An arginine on a helix of the target, a TraR/DksA family transcriptional regulator from Cocleimonas, forms a salt bridge with the starting nanobody. The site also offers two isoleucines and several acidic side chains.

Target: MNNQTNNNSNGEYKKALQHLTQLQEELTQRLENLSADRSSSHSIDSSEQAVERENDEVVDQLENDTREELVQVQSAIKRIENGTYGICAKCEEEISPQRLQAIPYATLCIHCADA

Starting nanobody: QVQLQESGGGLVQAGGSLRLSCAASGTIYEILEMGWYRQAPGKEREFVATIYNGGSTDYADSVKGRFTISRDNAKNTVYLQMNSLKPEDTAVYYCAVIERASGLQQYWGQGTQVTVSS

Folding the sequences together gives this model.
């Protein structure tokens, strides 16, 4: 009994929180690195400005995508705190533990996930 | 971007088997799940099976025990072995992939027709 209950929903949320916290740290660091790259790319002489503008466009896109993912991660942490984590936003059924292990900030179960 | 190429569909008699394949190509970062959905005429698209990056799987109740999903990570290809096929399995089967790149992205194949005759 005791060993089997360690793998129940409570255990999955504990692992999910650890994963989400690690993702939050990674994404925060990535945003800081992308910010530094943009600033650095504009501090050099004008002969490199065309290359710097091309790099800035790539960095801007990566930064926007990273912010969006970070918002999703932070929202998932809040859902754990609020007690709504692991519930499909569309059908209100449980999101499978396997799906949450792979995508801990998922908001839809596999049956409701689509394009 | 990721492009998905499905194959393996066709016509088969009830009780028969088919194996679907879906190869992902293009610029691929981190595939989190690869799976299959299906849509019969006049019905909503429904989940069939998926395999996650850790190797665990999920199946719809209607296909458990008959279908087996597997993945070849070196080829970024997912397979769906469909055994003991029934006429109600007739549908267009779509491959779906979720990857983590600069965010989550979901991709769909064009679909492959599976027709099970009685």
């Amino acid at each position: 009994m005791n060993n089997q209950t360690n793998n129940n929903s409570n255990g999955e949320y504990k692992k999910a929180l650890q994963h989400l916290t690690q993702l939050q740290e990674e994404l925060t660091q990535r945003l800081e690195n992308l910010s530094a790259d943009r600033s650095s790319s504009h501090s050099i002489d004008s002969s490199e400005q065309a290359v710097e503008r091309e790099n800035d466009e790539v960095v801007d896109q990566l930064e926007n995508d990273t912010r969006e993912e970070l918002v999703q991660v932070q929202s998932a942490i809040k859902r754990i705190e609020n007690g709504t984590y692991g519930i499909c936003a569309k059908c209100e059924e449980e999101i499978s533990p396997q799906r949450l292990q792979a995508i801990p900030y998922a908001t839809l179960c596999i049956h409701c996930a689509d394009a | 971007q990721v492009q998905l190429q499905e194959s393996g569909g066709g016509l088969v008699q009830a009780g028969g088997s088919l194996r679907l394949s879906c190869a992902a190509s293009g610029t691929i970062y981190e595939i989190l799940e690869m799976g299959w959905y299906r849509q019969a005429p006049g019905k909503e698209r429904e989940f069939v099976a998926t395999i996650y990056n850790g190797g665990s799987t999920d199946y719809a109740d209607s296909v458990k025990g008959r279908f087996t999903i597997s993945r070849d990570n070196a080829k970024n290809t997912v397979y769906l072995q469909m055994n003991s096929l029934k006429p109600e399995d007739t549908a267009v089967y779509y491959c779906a992939v979720i990857e983590r790149a600069s965010g989550l992205q979901q991709y769909w194949g064009q679909g492959t027709q599976v027709t099970v005759s009685s």

All structures and binding effects here, however plausible, are computed rather than measured. Residues are numbered sequentially along each chain, not by an antibody scheme. Each design is made from the best so far, called the parent, and every substitution is in the binder.

## S102N and L104P

In CDR3, S102 shares a backbone hydrogen bond with target T66, and L104 rests against target Y105. With S102N and L104P, would predicted binding remain the same?

No, it would fall sharply, and the model finds no reliable pose. Proline restricts the backbone and may distort the loop, though either substitution could be responsible.

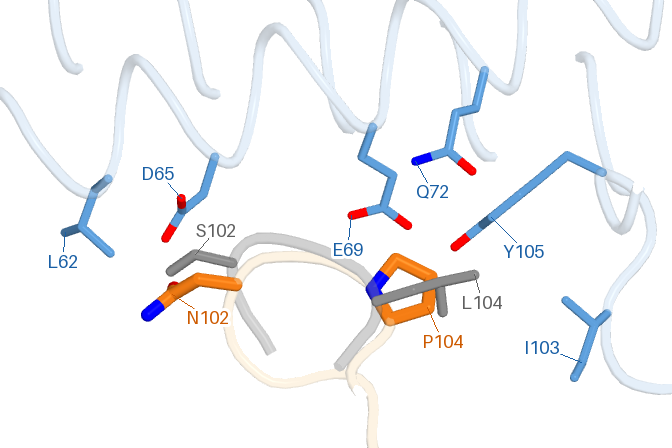
S102N and L104P, with old side chains gray and new ones orange, beside target L62, D65, E69, Q72, I103 and Y105 in blue. The close-ups each come from a single predicted structure, whose polar contacts are dashed; a bond that most other predictions lack is treated as absent in the text.

## A101F and Q106Y

In CDR3, A101 only grazes target R30 and E69, and Q106 grazes target D114. Would A101F with Q106Y make the complex more or less stable?

More stable, by prediction, and this design becomes the parent. F101 lies against target L27, R30, D65, T66 and E69, with a backbone hydrogen bond to E69, while Y106 meets target A113 and D114. Both rings plausibly cover surface that was left open, but their contributions cannot be separated.

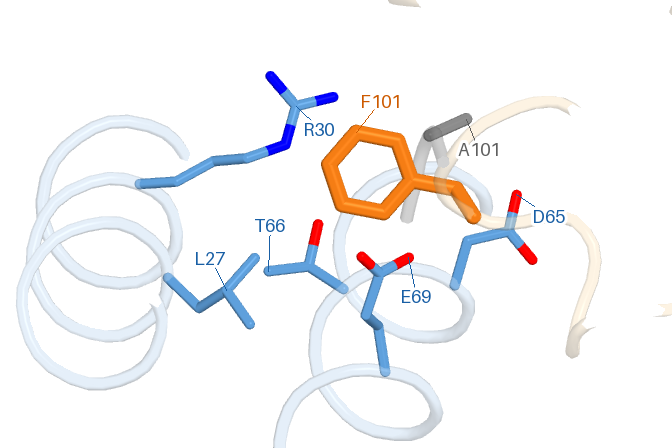
A101F overlaid beside target L27, R30, D65, T66 and E69.

## D58R

D58 in CDR2 hydrogen-bonds to target S96 and Q98. Is D58R affinity-enhancing, affinity-reducing or neutral?

It is predicted to be strongly affinity-reducing, with no dependable binding arrangement. Arginine cannot accept hydrogen bonds as aspartate does, and its charge may repel nearby target R99.

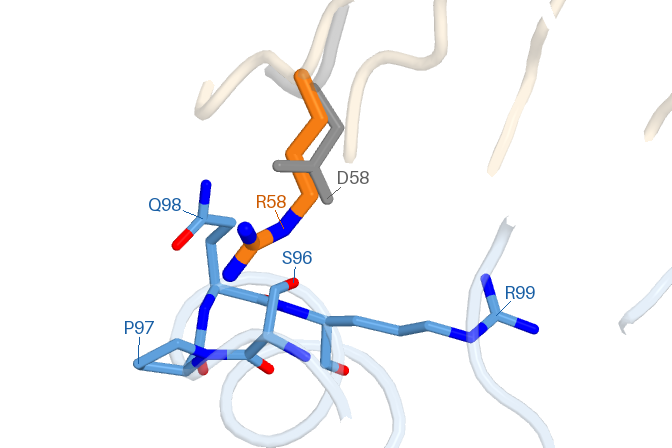
D58R overlaid beside target S96, P97, Q98 and R99.

## S56G and T57V

In CDR2, S56 brushes target Q98, and T57 bonds to it through the backbone. Is S56G with T57V an upgrade or a downgrade?

Neither: predicted binding moves sideways, and the parent stays. Both contacts survive, probably because they depend little on these side chains, although binder F101 loses its packing against target E69.

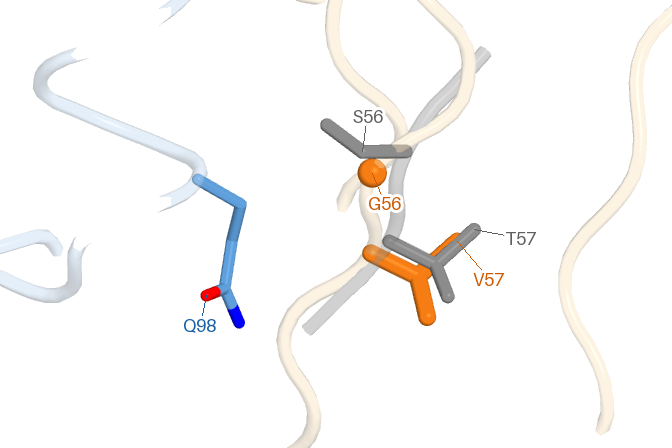
S56G and T57V beside target Q98.

## G54D

G54 in CDR2 has no lasting contact with the target. Is the G54D design a poorer binder than the parent?

No, it is modelled as equivalent and is not kept. The aspartate only skims target Q101, apparently too little to matter.

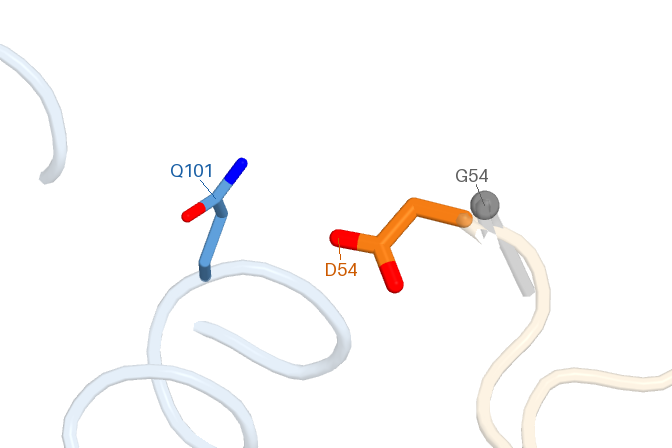
G54D beside target Q101.

## L32F and F101V

L32 in CDR1 touches target I103, while F101 in CDR3 covers the target's helical patch around L27 and T66. Is it true that L32F with F101V weakens binding?

True, predicted binding becomes far weaker, and no credible pose emerges. Valine may be too small for the patch, or phenylalanine too bulky beside I103, or both.

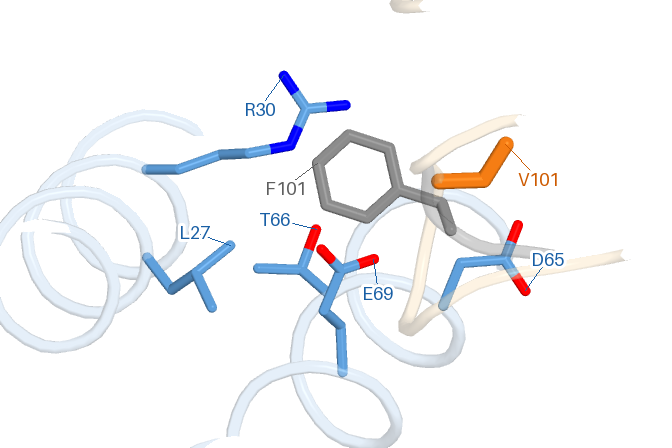
F101V overlaid beside target L27, R30, D65, T66 and E69.

## F101V and Y106R

In CDR3, F101 covers that same patch, and Y106 meets target A113 and D114. If F101V and Y106R were the only differences, would binding hold steady?

No, it is expected to decrease. V101 merely grazes target R30. R106 bonds to the backbone of target A113 but sits near the like charge of target R99. In the framework, Y37 loses its hydrogen bond to target I110, and R45 its salt bridge to target D114. Lost packing and repulsion may both contribute.

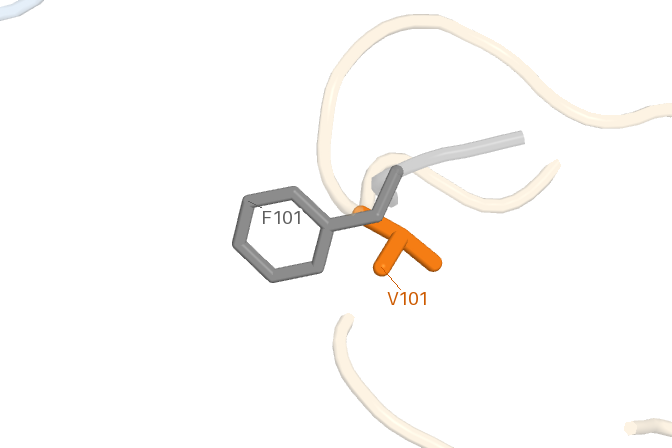
F101V overlaid, with no target residue near enough to draw.

## E33D and Y106F

E33 in CDR1 forms the salt bridge with target R99, and Y106 lies against target A113 and D114. Would E33D with Y106F raise or lower the stability of the complex?

Computed stability drops steeply, and the binder's placement becomes uncertain. Aspartate may be too short to reach R99, and phenylalanine lacks tyrosine's hydroxyl. Either conservative change could be the costly one.

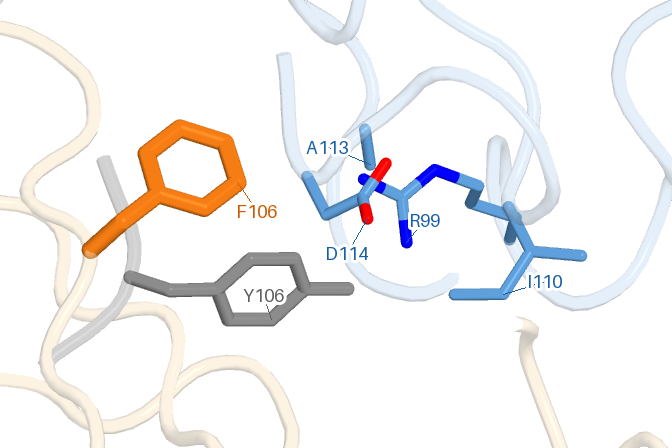
Y106F overlaid beside target R99, I110, A113 and D114.

## G54D and I98L

G54 in CDR2 makes no consistent contact, and I98 in CDR3 lightly touches target R99 and I103. Does G54D with I98L enhance affinity, reduce it or leave it alone?

It enhances predicted affinity, and both substitutions enter the parent. D54 skims target Q101, and L98 skims target I103. Elsewhere, binder Y52 gains target I103, binder Y106 hydrogen-bonds to target R99, and binder L104 trades target I103 for Q72. Since G54D alone is neutral, leucine probably helps its neighbours settle, alone or together with the aspartate.

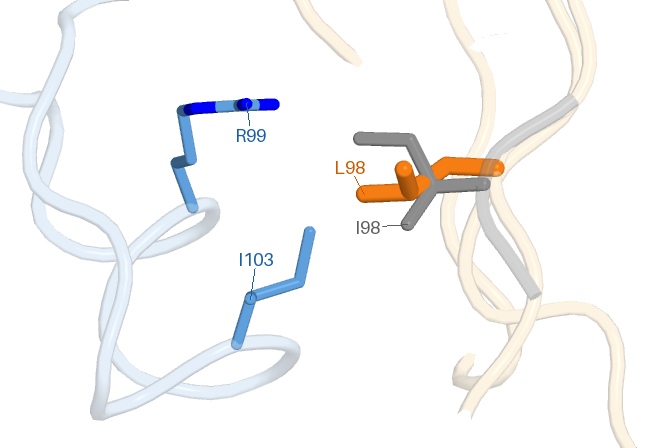
I98L beside target R99 and I103.

## T57Q

T57 in CDR2 makes a backbone hydrogen bond to target Q98. Is T57Q a step up or down for binding?

A step down, the model predicts. The bond disappears, although binder S56 now leans on Q98. Threonine and valine both keep this bond, so a side chain branched near the backbone may hold the strand in position.

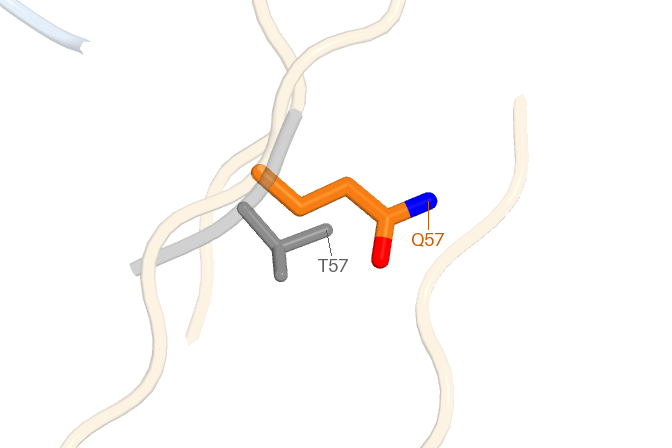
T57Q, with no target residue near enough to draw.

## E99K

E99 in CDR3 has no persistent target contact. Does the E99K design bind more poorly than the parent?

No, it is predicted to bind better and becomes the parent. K99 has no persistent contact either, so the contacts do not explain the gain. A longer-range effect of the reversed charge is one possibility.

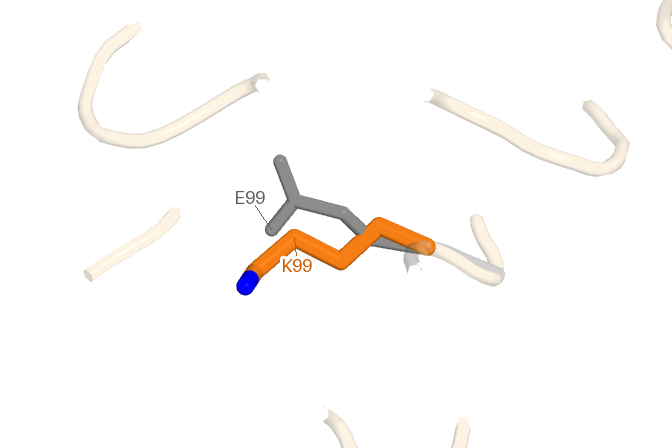
E99K, with no target residue in drawing range.

## L98F and R100K

In CDR3, L98 brushes target I103, and R100 lies against target E69 in a salt bridge. True or false: L98F with R100K weakens the binder?

True, modelled binding is much weaker. F98 presses against I103 and binder Y29 gains a hydrogen bond to target R30, but K100 scarcely reaches E69, and binder F101 loses target D65 and T66. Lysine may be a poor stand-in for arginine's broad charged group, or the new ring may displace the loop.

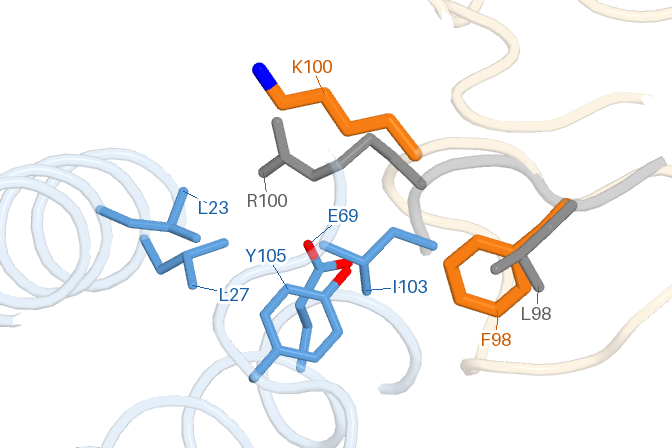
L98F and R100K beside target L23, L27, E69, I103 and Y105.

## F101E

F101 in CDR3 spans target L27, R30, D65, T66 and E69. With F101E as the only change, would binding stay the same?

No, predicted binding would decrease greatly, leaving no trustworthy pose. Glutamate removes the ring and probably brings negative charge close to the acidic D65 and E69.

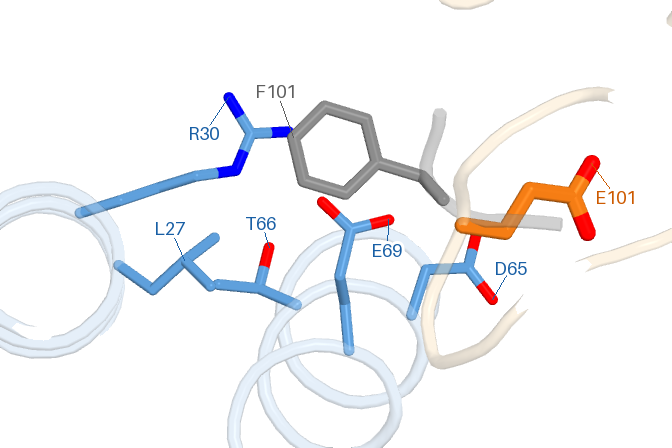
F101E overlaid beside target L27, R30, D65, T66 and E69.

## T50S and D58S

In CDR2, T50 rests on target I110, and D58 bonds to target S96 and Q98. With T50S and D58S, would the complex be more or less stable?

Far less stable, as computed. The serines make only glancing contacts, and both hydrogen bonds vanish. Binder Y52 gains a bond to target R99, but binder R45 loses its bridge to target D114, and binder R100 its packing on target E69. Serine seems too small at one or both positions.

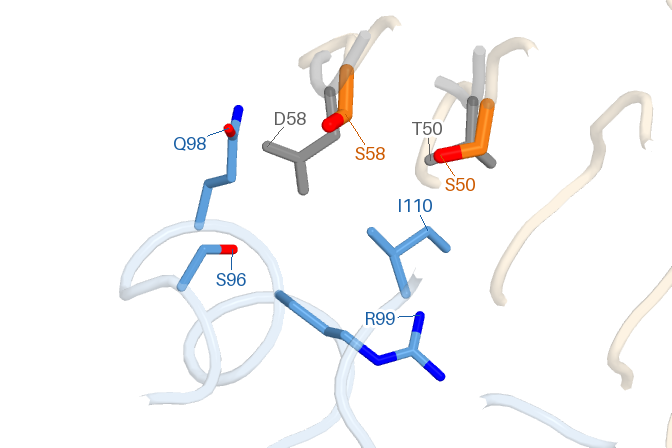
T50S and D58S beside target S96, Q98, R99 and I110.

## Y52H and F101R

Y52 in CDR2 lies across target Q98, R99, A102 and I103, while F101 covers the helical patch. Should Y52H with F101R be classed as enhancing, reducing or neutral?

It greatly reduces predicted affinity, and no convincing complex forms. Histidine offers less surface than tyrosine, and arginine may be repelled by target R30, but neither effect is isolated.

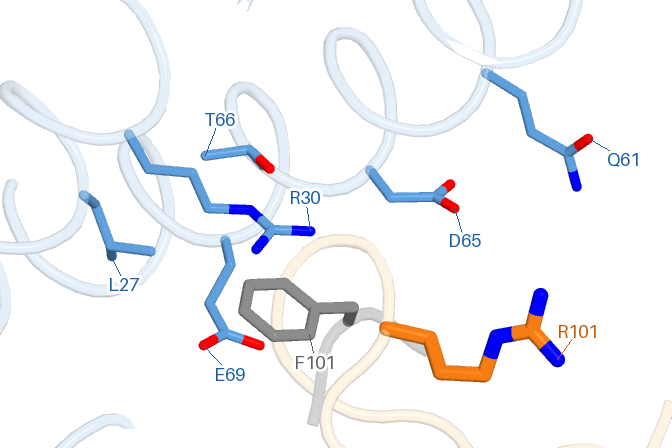
F101R overlaid beside target L27, R30, Q61, D65, T66 and E69.

## Y106A

Y106 in CDR3 hydrogen-bonds to target R99 and rests against target A113. Is Y106A an upgrade or a downgrade?

A large predicted downgrade. Alanine keeps neither contact, and the salt bridge from binder R45 to target D114 also goes. The tyrosine thus appears to support a neighbouring interaction as well as its own.

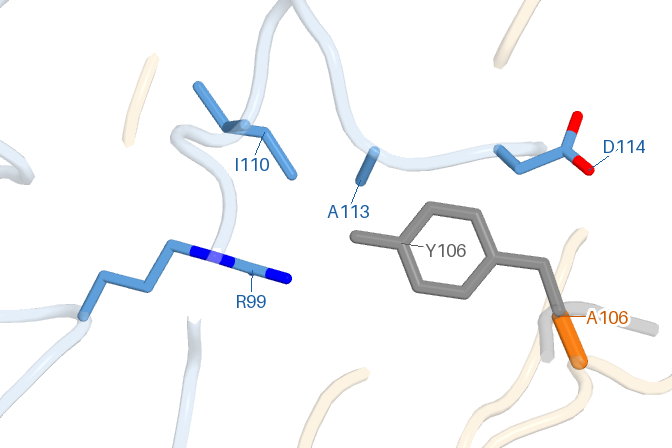
Y106A beside target R99, I110, A113 and D114.

## L32F

L32 in CDR1 sits against target I103. Is the L32F design a poorer binder than the parent?

Yes, it is predicted to be poorer. F32 reaches target Y105 as well as I103, but binder F101 loses contact with target R30. The extra bulk may nudge CDR3 out of its better fit.

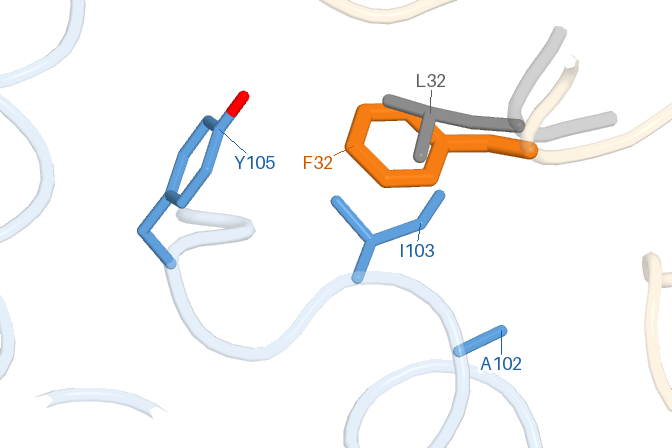
L32F beside target A102, I103 and Y105.

## What does this target want?

The best design carries G54D, I98L, E99K, A101F and Q106Y. It is predicted to bind far better than the starting nanobody, with a confidently modelled interface.

Its sequence: QVQLQESGGGLVQAGGSLRLSCAASGTIYEILEMGWYRQAPGKEREFVATIYNDGSTDYADSVKGRFTISRDNAKNTVYLQMNSLKPEDTAVYYCAVLKRFSGLQYYWGQGTQVTVSS

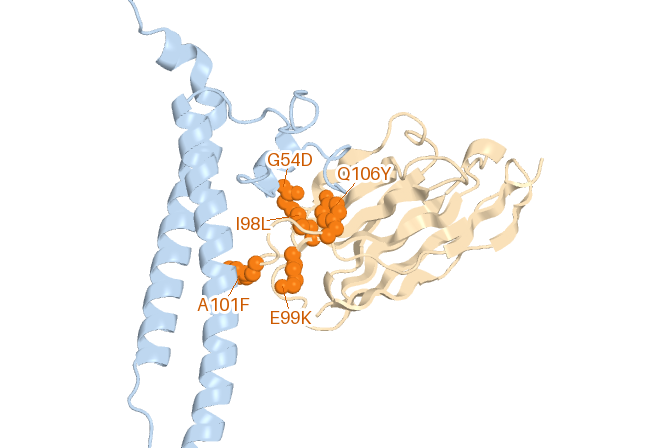
The final complex, with the target pale blue, the binder pale orange and side chains that differ from the start as orange spheres.

The predictions favor aromatic side chains at three binder positions: F101 on the target's helical patch, Y106 between target R99 and A113, and Y52 along the target helix bearing Q98 and A102. They also favor polar partners with the reach of binder D58 for target S96 and Q98, E33 for target R99, and R100 for target E69. The evidence for Y52, E33 and R100 comes only from contacts and paired substitutions.

Around these, the favored binder has leucine at 32 and 98, a branched threonine or valine at 57, and lysine at 99, whose benefit remains unexplained. Its T50 and framework Y37, R45, F47 and W108 hold the target loop containing I110, H111 and D114.

The predictions argue against small or charged residues at binder positions 101 and 106, loss of the aspartate at 58, extra bulk at 32 and, less certainly, proline at 104.